# Substitutions in a minibinder against MraZ

The target is the transcriptional regulator MraZ from Eubacteriales.

Target sequence: MFIGTYNNSIDVKNRMIVPSKYRDRLGKECILTKGIDRCLYIYDINDWENLLEKIDKLPESDPKVRAFVRHICGNAVSCGFDKQGRIIIPAELKEYAQIDKDLVTIGAMRKIEVWAKEQWNAPDNENRMDTEEFNQTLAAYNF

Starting binder sequence: SEEERKERLRAVLAKQFGEDFADKFMDALERGDRKEIYQLFAQLIKEQDLDPRQLQMFLDLLDTVEERMSQ

Modelled complex:
């Protein structure tokens, strides 16, 4: 389970340090993709495989499902960590998330979210609070 | 308590997906009817104009279902 909030930055080679607390769970590689909002998601391999199994159960004939699949799966890349625990963010993903330099990295239970600091501080807080309430309720119920 | 957790889950489902879905989902979940749960998901996607955030919430809800049914 990923938790916590970290401030970091992207370097001139489009690399970001993944917090060491997260790297212990992620292992040797991870999956980086577009988030639903203007952010990025990082999954460990097992959580990614579980996500793919769930997606396979959704109605493929529905255009909303196909668009969601293209967004999440079609933009996914496998990332390895360098010796300093950094991953490279591809230019297309950096542009999607509107990342310039300063980042906020958030544990979101089964995934990590990577936000440009300006996007994280944007005034669209109601949607994030609704999502947080939903996720907290699911975690409590599953226990 | 278990009843308090069930009511909270029903409430957040109703807020996001409507009272009818929430009631049917909770009933199917309590009966352990995995087939009906997936049918309810498919029907919801067909009938509602869900945004991508709501689709992600669906996938998270499926995690809860799979973990509960495996226990």

All structures and binding changes here are computed predictions, not laboratory measurements.

## Trial 1: T64->A

Binder T64, in helix 4, rests against target N142. As a result of T64->A, predicted affinity is gained. Alanine meets target F143 instead, and binder L61 also reaches that ring. A smaller, nonpolar side chain probably lets the phenylalanine settle against the helix. The substitution is carried forward.

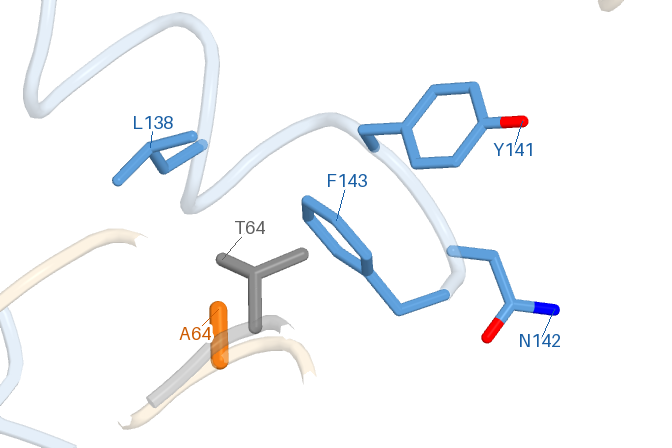
T64->A with target L138, Y141, N142 and F143, showing the old side chain in gray, the new in orange and target residues in blue. These views use one predicted model apiece and draw its polar contacts as dashes; a bond that most other predictions lack is treated as absent in the text.

## Trial 2: R5->L

Binder R5, in helix 1, touches target A140 and Y141. For R5->L, the predicted call is no real difference from the best design so far. Leucine keeps the A140 contact and loses Y141, suggesting that arginine's reach and charge add little here. The substitution is not kept.

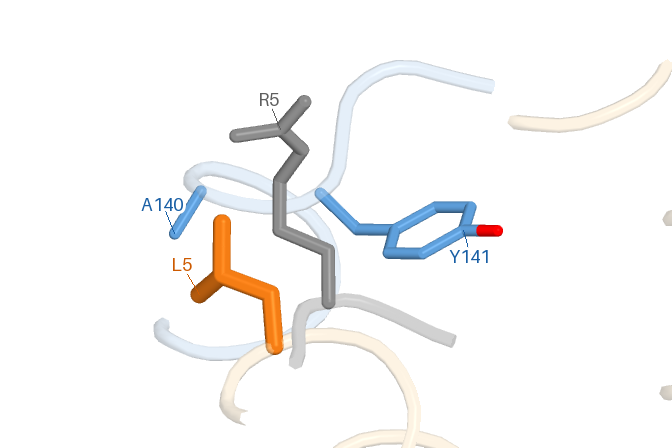
R5->L with target A140 and Y141.

## Trial 3: L62->V

Binder L62, in helix 4, lies against target K54. If L62->V is engineered into this binder, the target is expected to find it a tighter partner. Valine still touches K54, so the local contacts do not explain the gain. Elsewhere, binder D49 forms a salt bridge with target K64, while nearing the like-charged target D62, and binder P52 leaves target I36. The binder may be seated a little differently. V62 is kept.

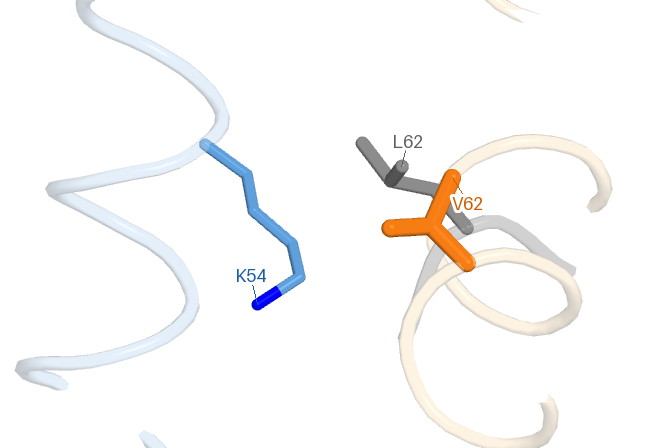
L62->V with target K54.

## Trial 4: L61->M

Binder L61, in helix 4, only grazes target F134, L138 and F143. The binder is modified through L61->M, and its predicted affinity falls sharply. Methionine makes fuller contact with F134 and L138, but binder K6, L9 and L13 lose target Y141, F143 and F134, respectively. The longer side chain may improve its own fit at the expense of helix 1. L61 stays.

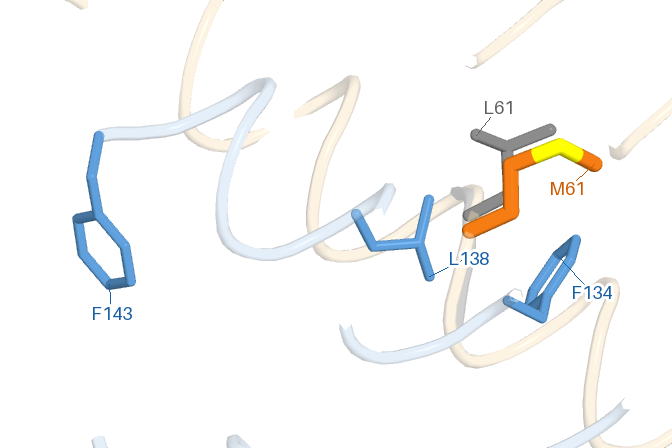
L61->M with target F134, L138 and F143.

## Trial 5: L29->R/M57->E

Binder L29, in helix 2, contacts target Y141 and F143, while M57, in helix 4, contacts target D130, T131 and F134. When L29->R/M57->E is modeled, the complex is strongly destabilized. Arginine touches F143 and hydrogen-bonds to its backbone but loses Y141; glutamate retains only F134. Placing charges against aromatic surfaces is probably costly, although the blame cannot be divided between them. Neither is kept.

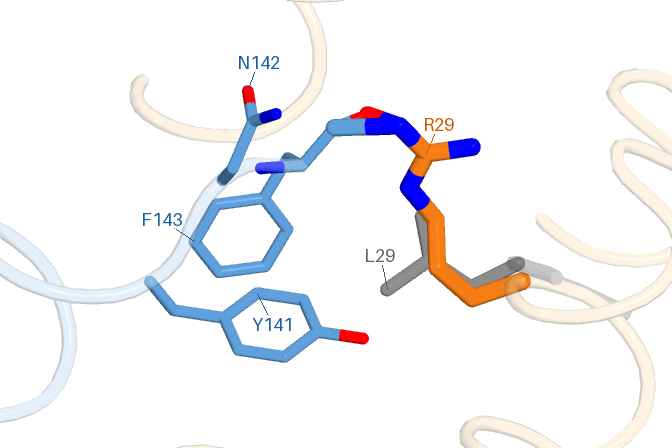
L29->R with target Y141, N142 and F143.

## Trial 6: L9->R/M26->L

Binder L9, in helix 1, sits against target T137, Y141 and F143, and M26, in helix 2, brushes target Y141. As a result of L9->R/M26->L, much predicted affinity is lost. R9 keeps the same neighbors and L26 reaches F143, but binder K6 and L29 lose Y141, and binder R8 loses T137. A charge among these rings is a plausible cause, though L26 may contribute. Both are dropped.

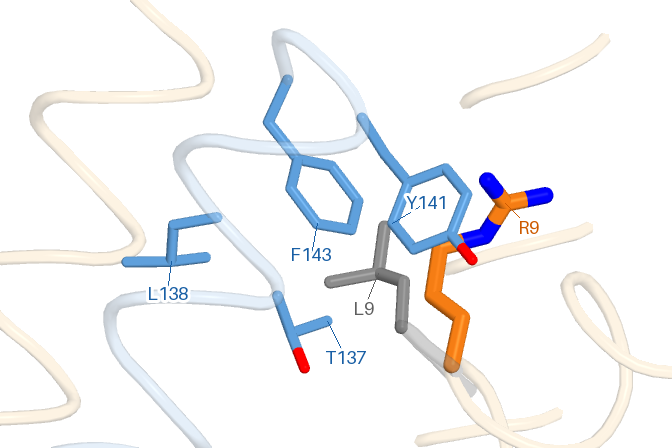
L9->R with target T137, L138, Y141 and F143.

## Trial 7: M57->N

Binder M57 stretches across D130, T131 and F134 on a target helix. For M57->N, the predicted call is worse. Asparagine touches only F134; being shorter and polar, it probably cannot cover the surface as methionine does. M57 stays.

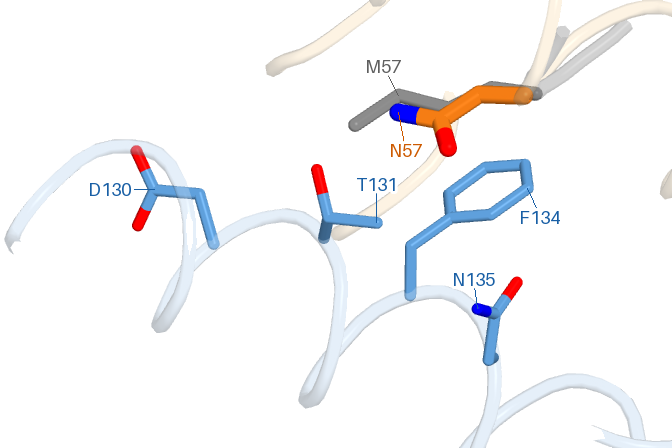
M57->N with target D130, T131, F134 and N135.

## Trial 8: M57->Q

The same binder methionine, touching target D130, T131 and F134, now becomes glutamine. With M57->Q built in, the target is expected to find the binder a looser partner. Again only the F134 contact survives, and binder L55 and V65 lose target V65 and F143, respectively. Glutamine has roughly methionine's length, so nonpolar character seems to matter beyond reach alone. M57 is retained.

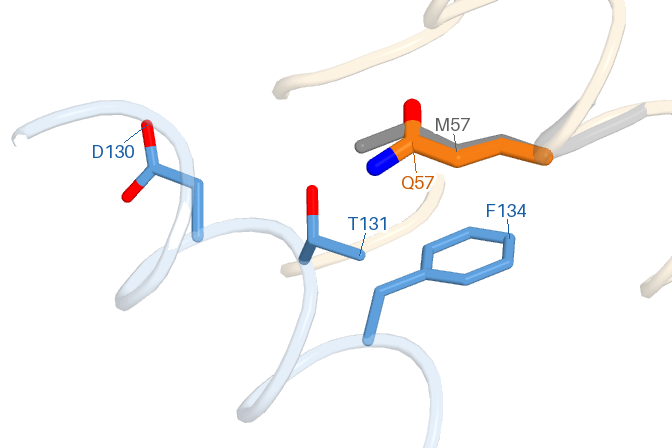
M57->Q with target D130, T131 and F134.

## Trial 9: L59->H

Binder L59, in helix 4, nestles against target K54 and F68. The binder is modified through L59->H, and its predicted affinity falls steeply. The variant cannot be placed reliably on the target, so its contacts are unknown. A polar ring may be a poor match for a site formed by phenylalanine and lysine's hydrocarbon stem. L59 stays.

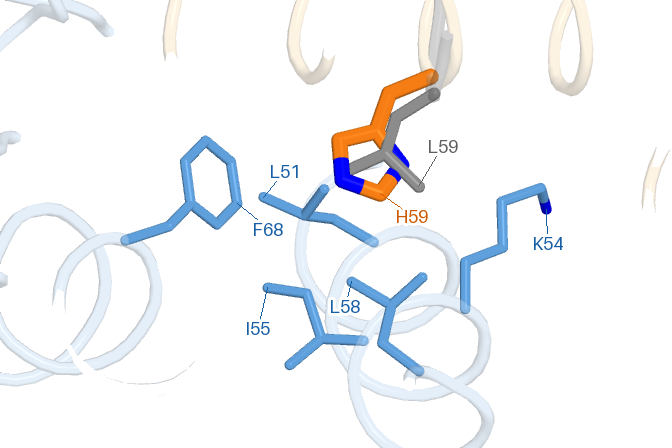
L59->H laid onto the earlier design's pose, with target L51, K54, I55, L58 and F68.

## Trial 10: D60->Y

Binder D60, in helix 4, forms a salt bridge with target K111. When D60->Y is modeled, the complex is destabilized. Tyrosine hydrogen-bonds to K111 and touches target N135, while contacts elsewhere are both gained and lost. The neutral hydrogen bond apparently does not make up for the charge pair. D60 stays.

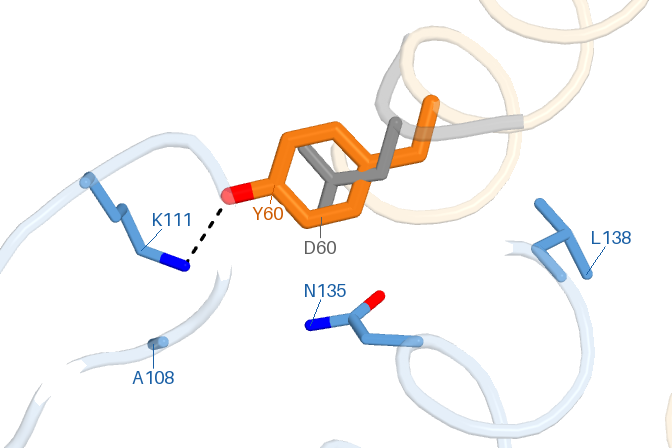
D60->Y with target A108, K111, N135 and L138.

## Trial 11: L59->W

Binder L59, against target K54 and F68, now becomes tryptophan. As a result of L59->W, a great deal of predicted affinity is lost. No trustworthy arrangement of the complex emerges. Tryptophan is largely nonpolar, so together with histidine it suggests that this site needs leucine's size and shape. The substitution is discarded.

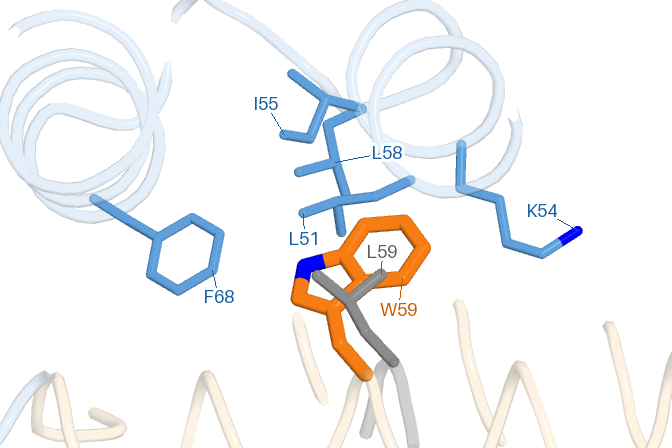
L59->W with target L51, K54, I55, L58 and F68.

## Trial 12: K6->R/P52->M

Binder K6, in helix 1, touches target Y141, and P52, early in helix 4, just skims target I36 and F68. For K6->R/P52->M, the predicted call is better. Methionine engages target I36, A67, F68 and H71, whereas R6 hardly reaches Y141 and binder R5 loses it. Covering that mostly nonpolar patch is the likelier source of the gain, but neither substitution is tested alone. Both are carried forward.

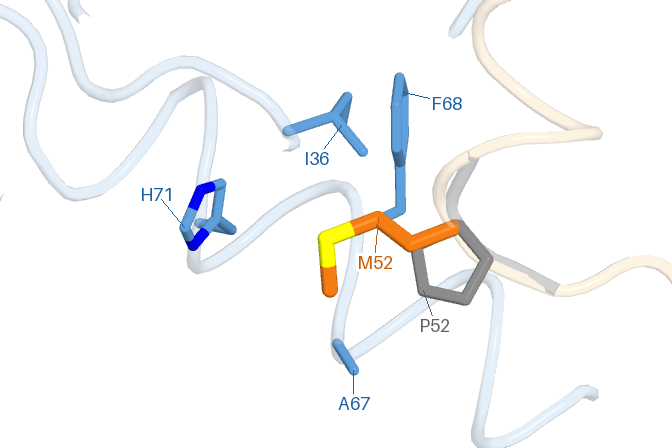
P52->M with target I36, A67, F68 and H71.

## Trial 13: I45->P

Binder I45, in helix 3, leans on the target loop residues L58 and P59. If I45->P is engineered in, the target is expected to find the binder a tighter partner. Proline keeps those contacts, while binder L55 and F58 gain target L58, and binder F25 gains target F143. Proline often disrupts helices, but here it may adjust the backbone so that other side chains fit more closely. P45 joins the best design so far.

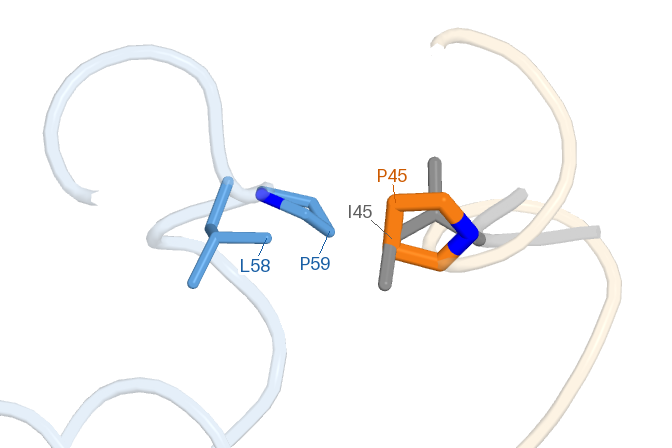
I45->P with target L58 and P59.

## Trial 14: L9->S

Binder L9 still contacts target T137, Y141 and F143. The binder is modified through L9->S, and its predicted affinity drops sharply. Serine reaches only Y141, and binder R8 and A64 lose T137 and F143, respectively. As the arginine in trial 6 hints, this position seems to need nonpolar bulk. L9 stays.

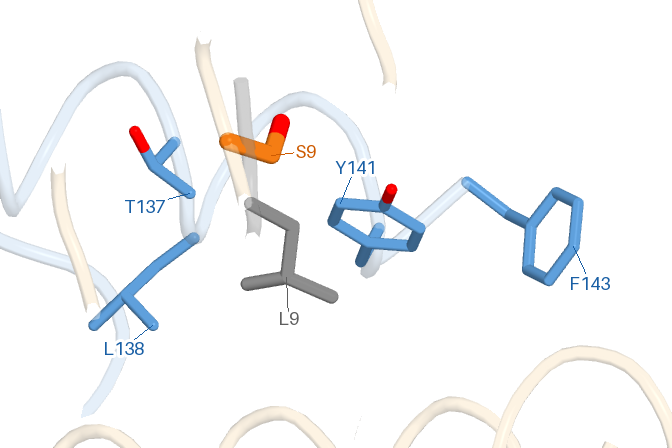
L9->S with target T137, L138, Y141 and F143.

## Trial 15: L61->N

In the best design so far, binder L61 rests against target L138 and F143. When L61->N is modeled, the complex is greatly destabilized. Its geometry is too uncertain to read contacts from, but an amide would probably lack hydrogen-bond partners among these nonpolar residues. Since methionine also fares badly, both shape and polarity appear to matter. L61 is retained.

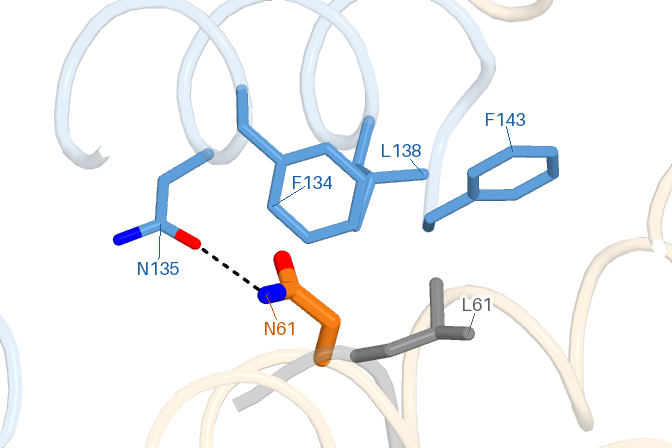
L61->N with target F134, N135, L138 and F143.

## Trial 16: R5->L

Binder R5 now touches only target Y141. As a result of R5->L, predicted affinity is essentially neither gained nor lost. Leucine contacts target A140 and Y141, while binder K15 adds a contact with target D130 and binder R8 loses target T137. As in trial 2, the position seems to accept either side chain. R5 stays.

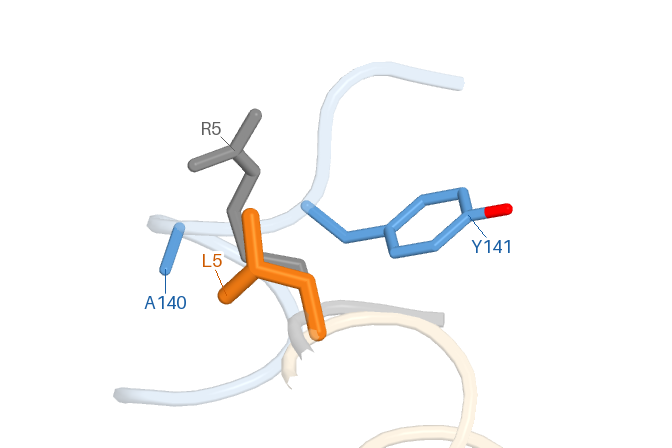
R5->L with target A140 and Y141.

## The final design

The best design overall comes from trial 13. It carries K6->R/I45->P/P52->M/L62->V/T64->A and is predicted to bind far better than the starting binder, with a confidently modeled interface.

Final sequence: SEEERRERLRAVLAKQFGEDFADKFMDALERGDRKEIYQLFAQLPKEQDLDMRQLQMFLDLVDAVEERMSQ

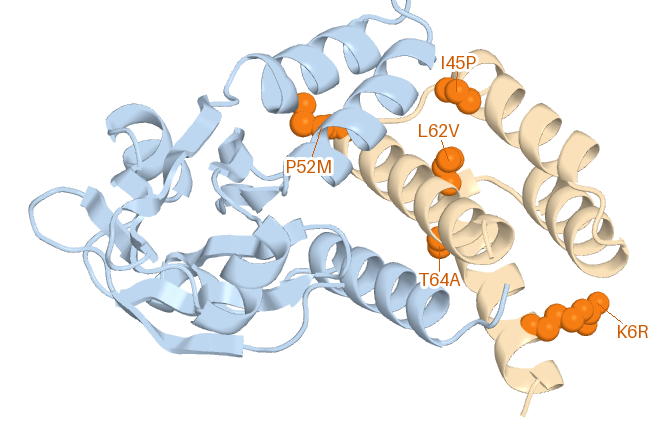
The final complex, with the target in pale blue, the binder in pale orange and side chains that differ from the start as orange spheres.

## What MraZ wants from a binder

The predictions favor well-fitted nonpolar side chains on two target surfaces. One runs from target T131 through F134 and L138 to Y141 and F143. It favors leucine at binder positions 9 and 61, methionine at 57 and a small alanine at 64, with binder L29 alongside. The other includes target I36, K54, L58, P59 and F68. It favors leucine at binder position 59, valine at 62, proline at 45 and probably methionine at 52.

Around these surfaces, the modeled binder offers acidic residues to the target's basic ones: D49 to K64, D60 to K111, D63 and E66 to K54, and E67 to R110. Of these binder residues only D60 is tested, and the predictions favor it over tyrosine. Binder position 5 accepts arginine or leucine.

The predictions argue against polar or charged side chains at binder positions 9 and 57, rings at 59, and either asparagine or the seemingly conservative methionine at 61. They favor judging each substitution across the whole interface, since closer contact at one position can come with losses at others.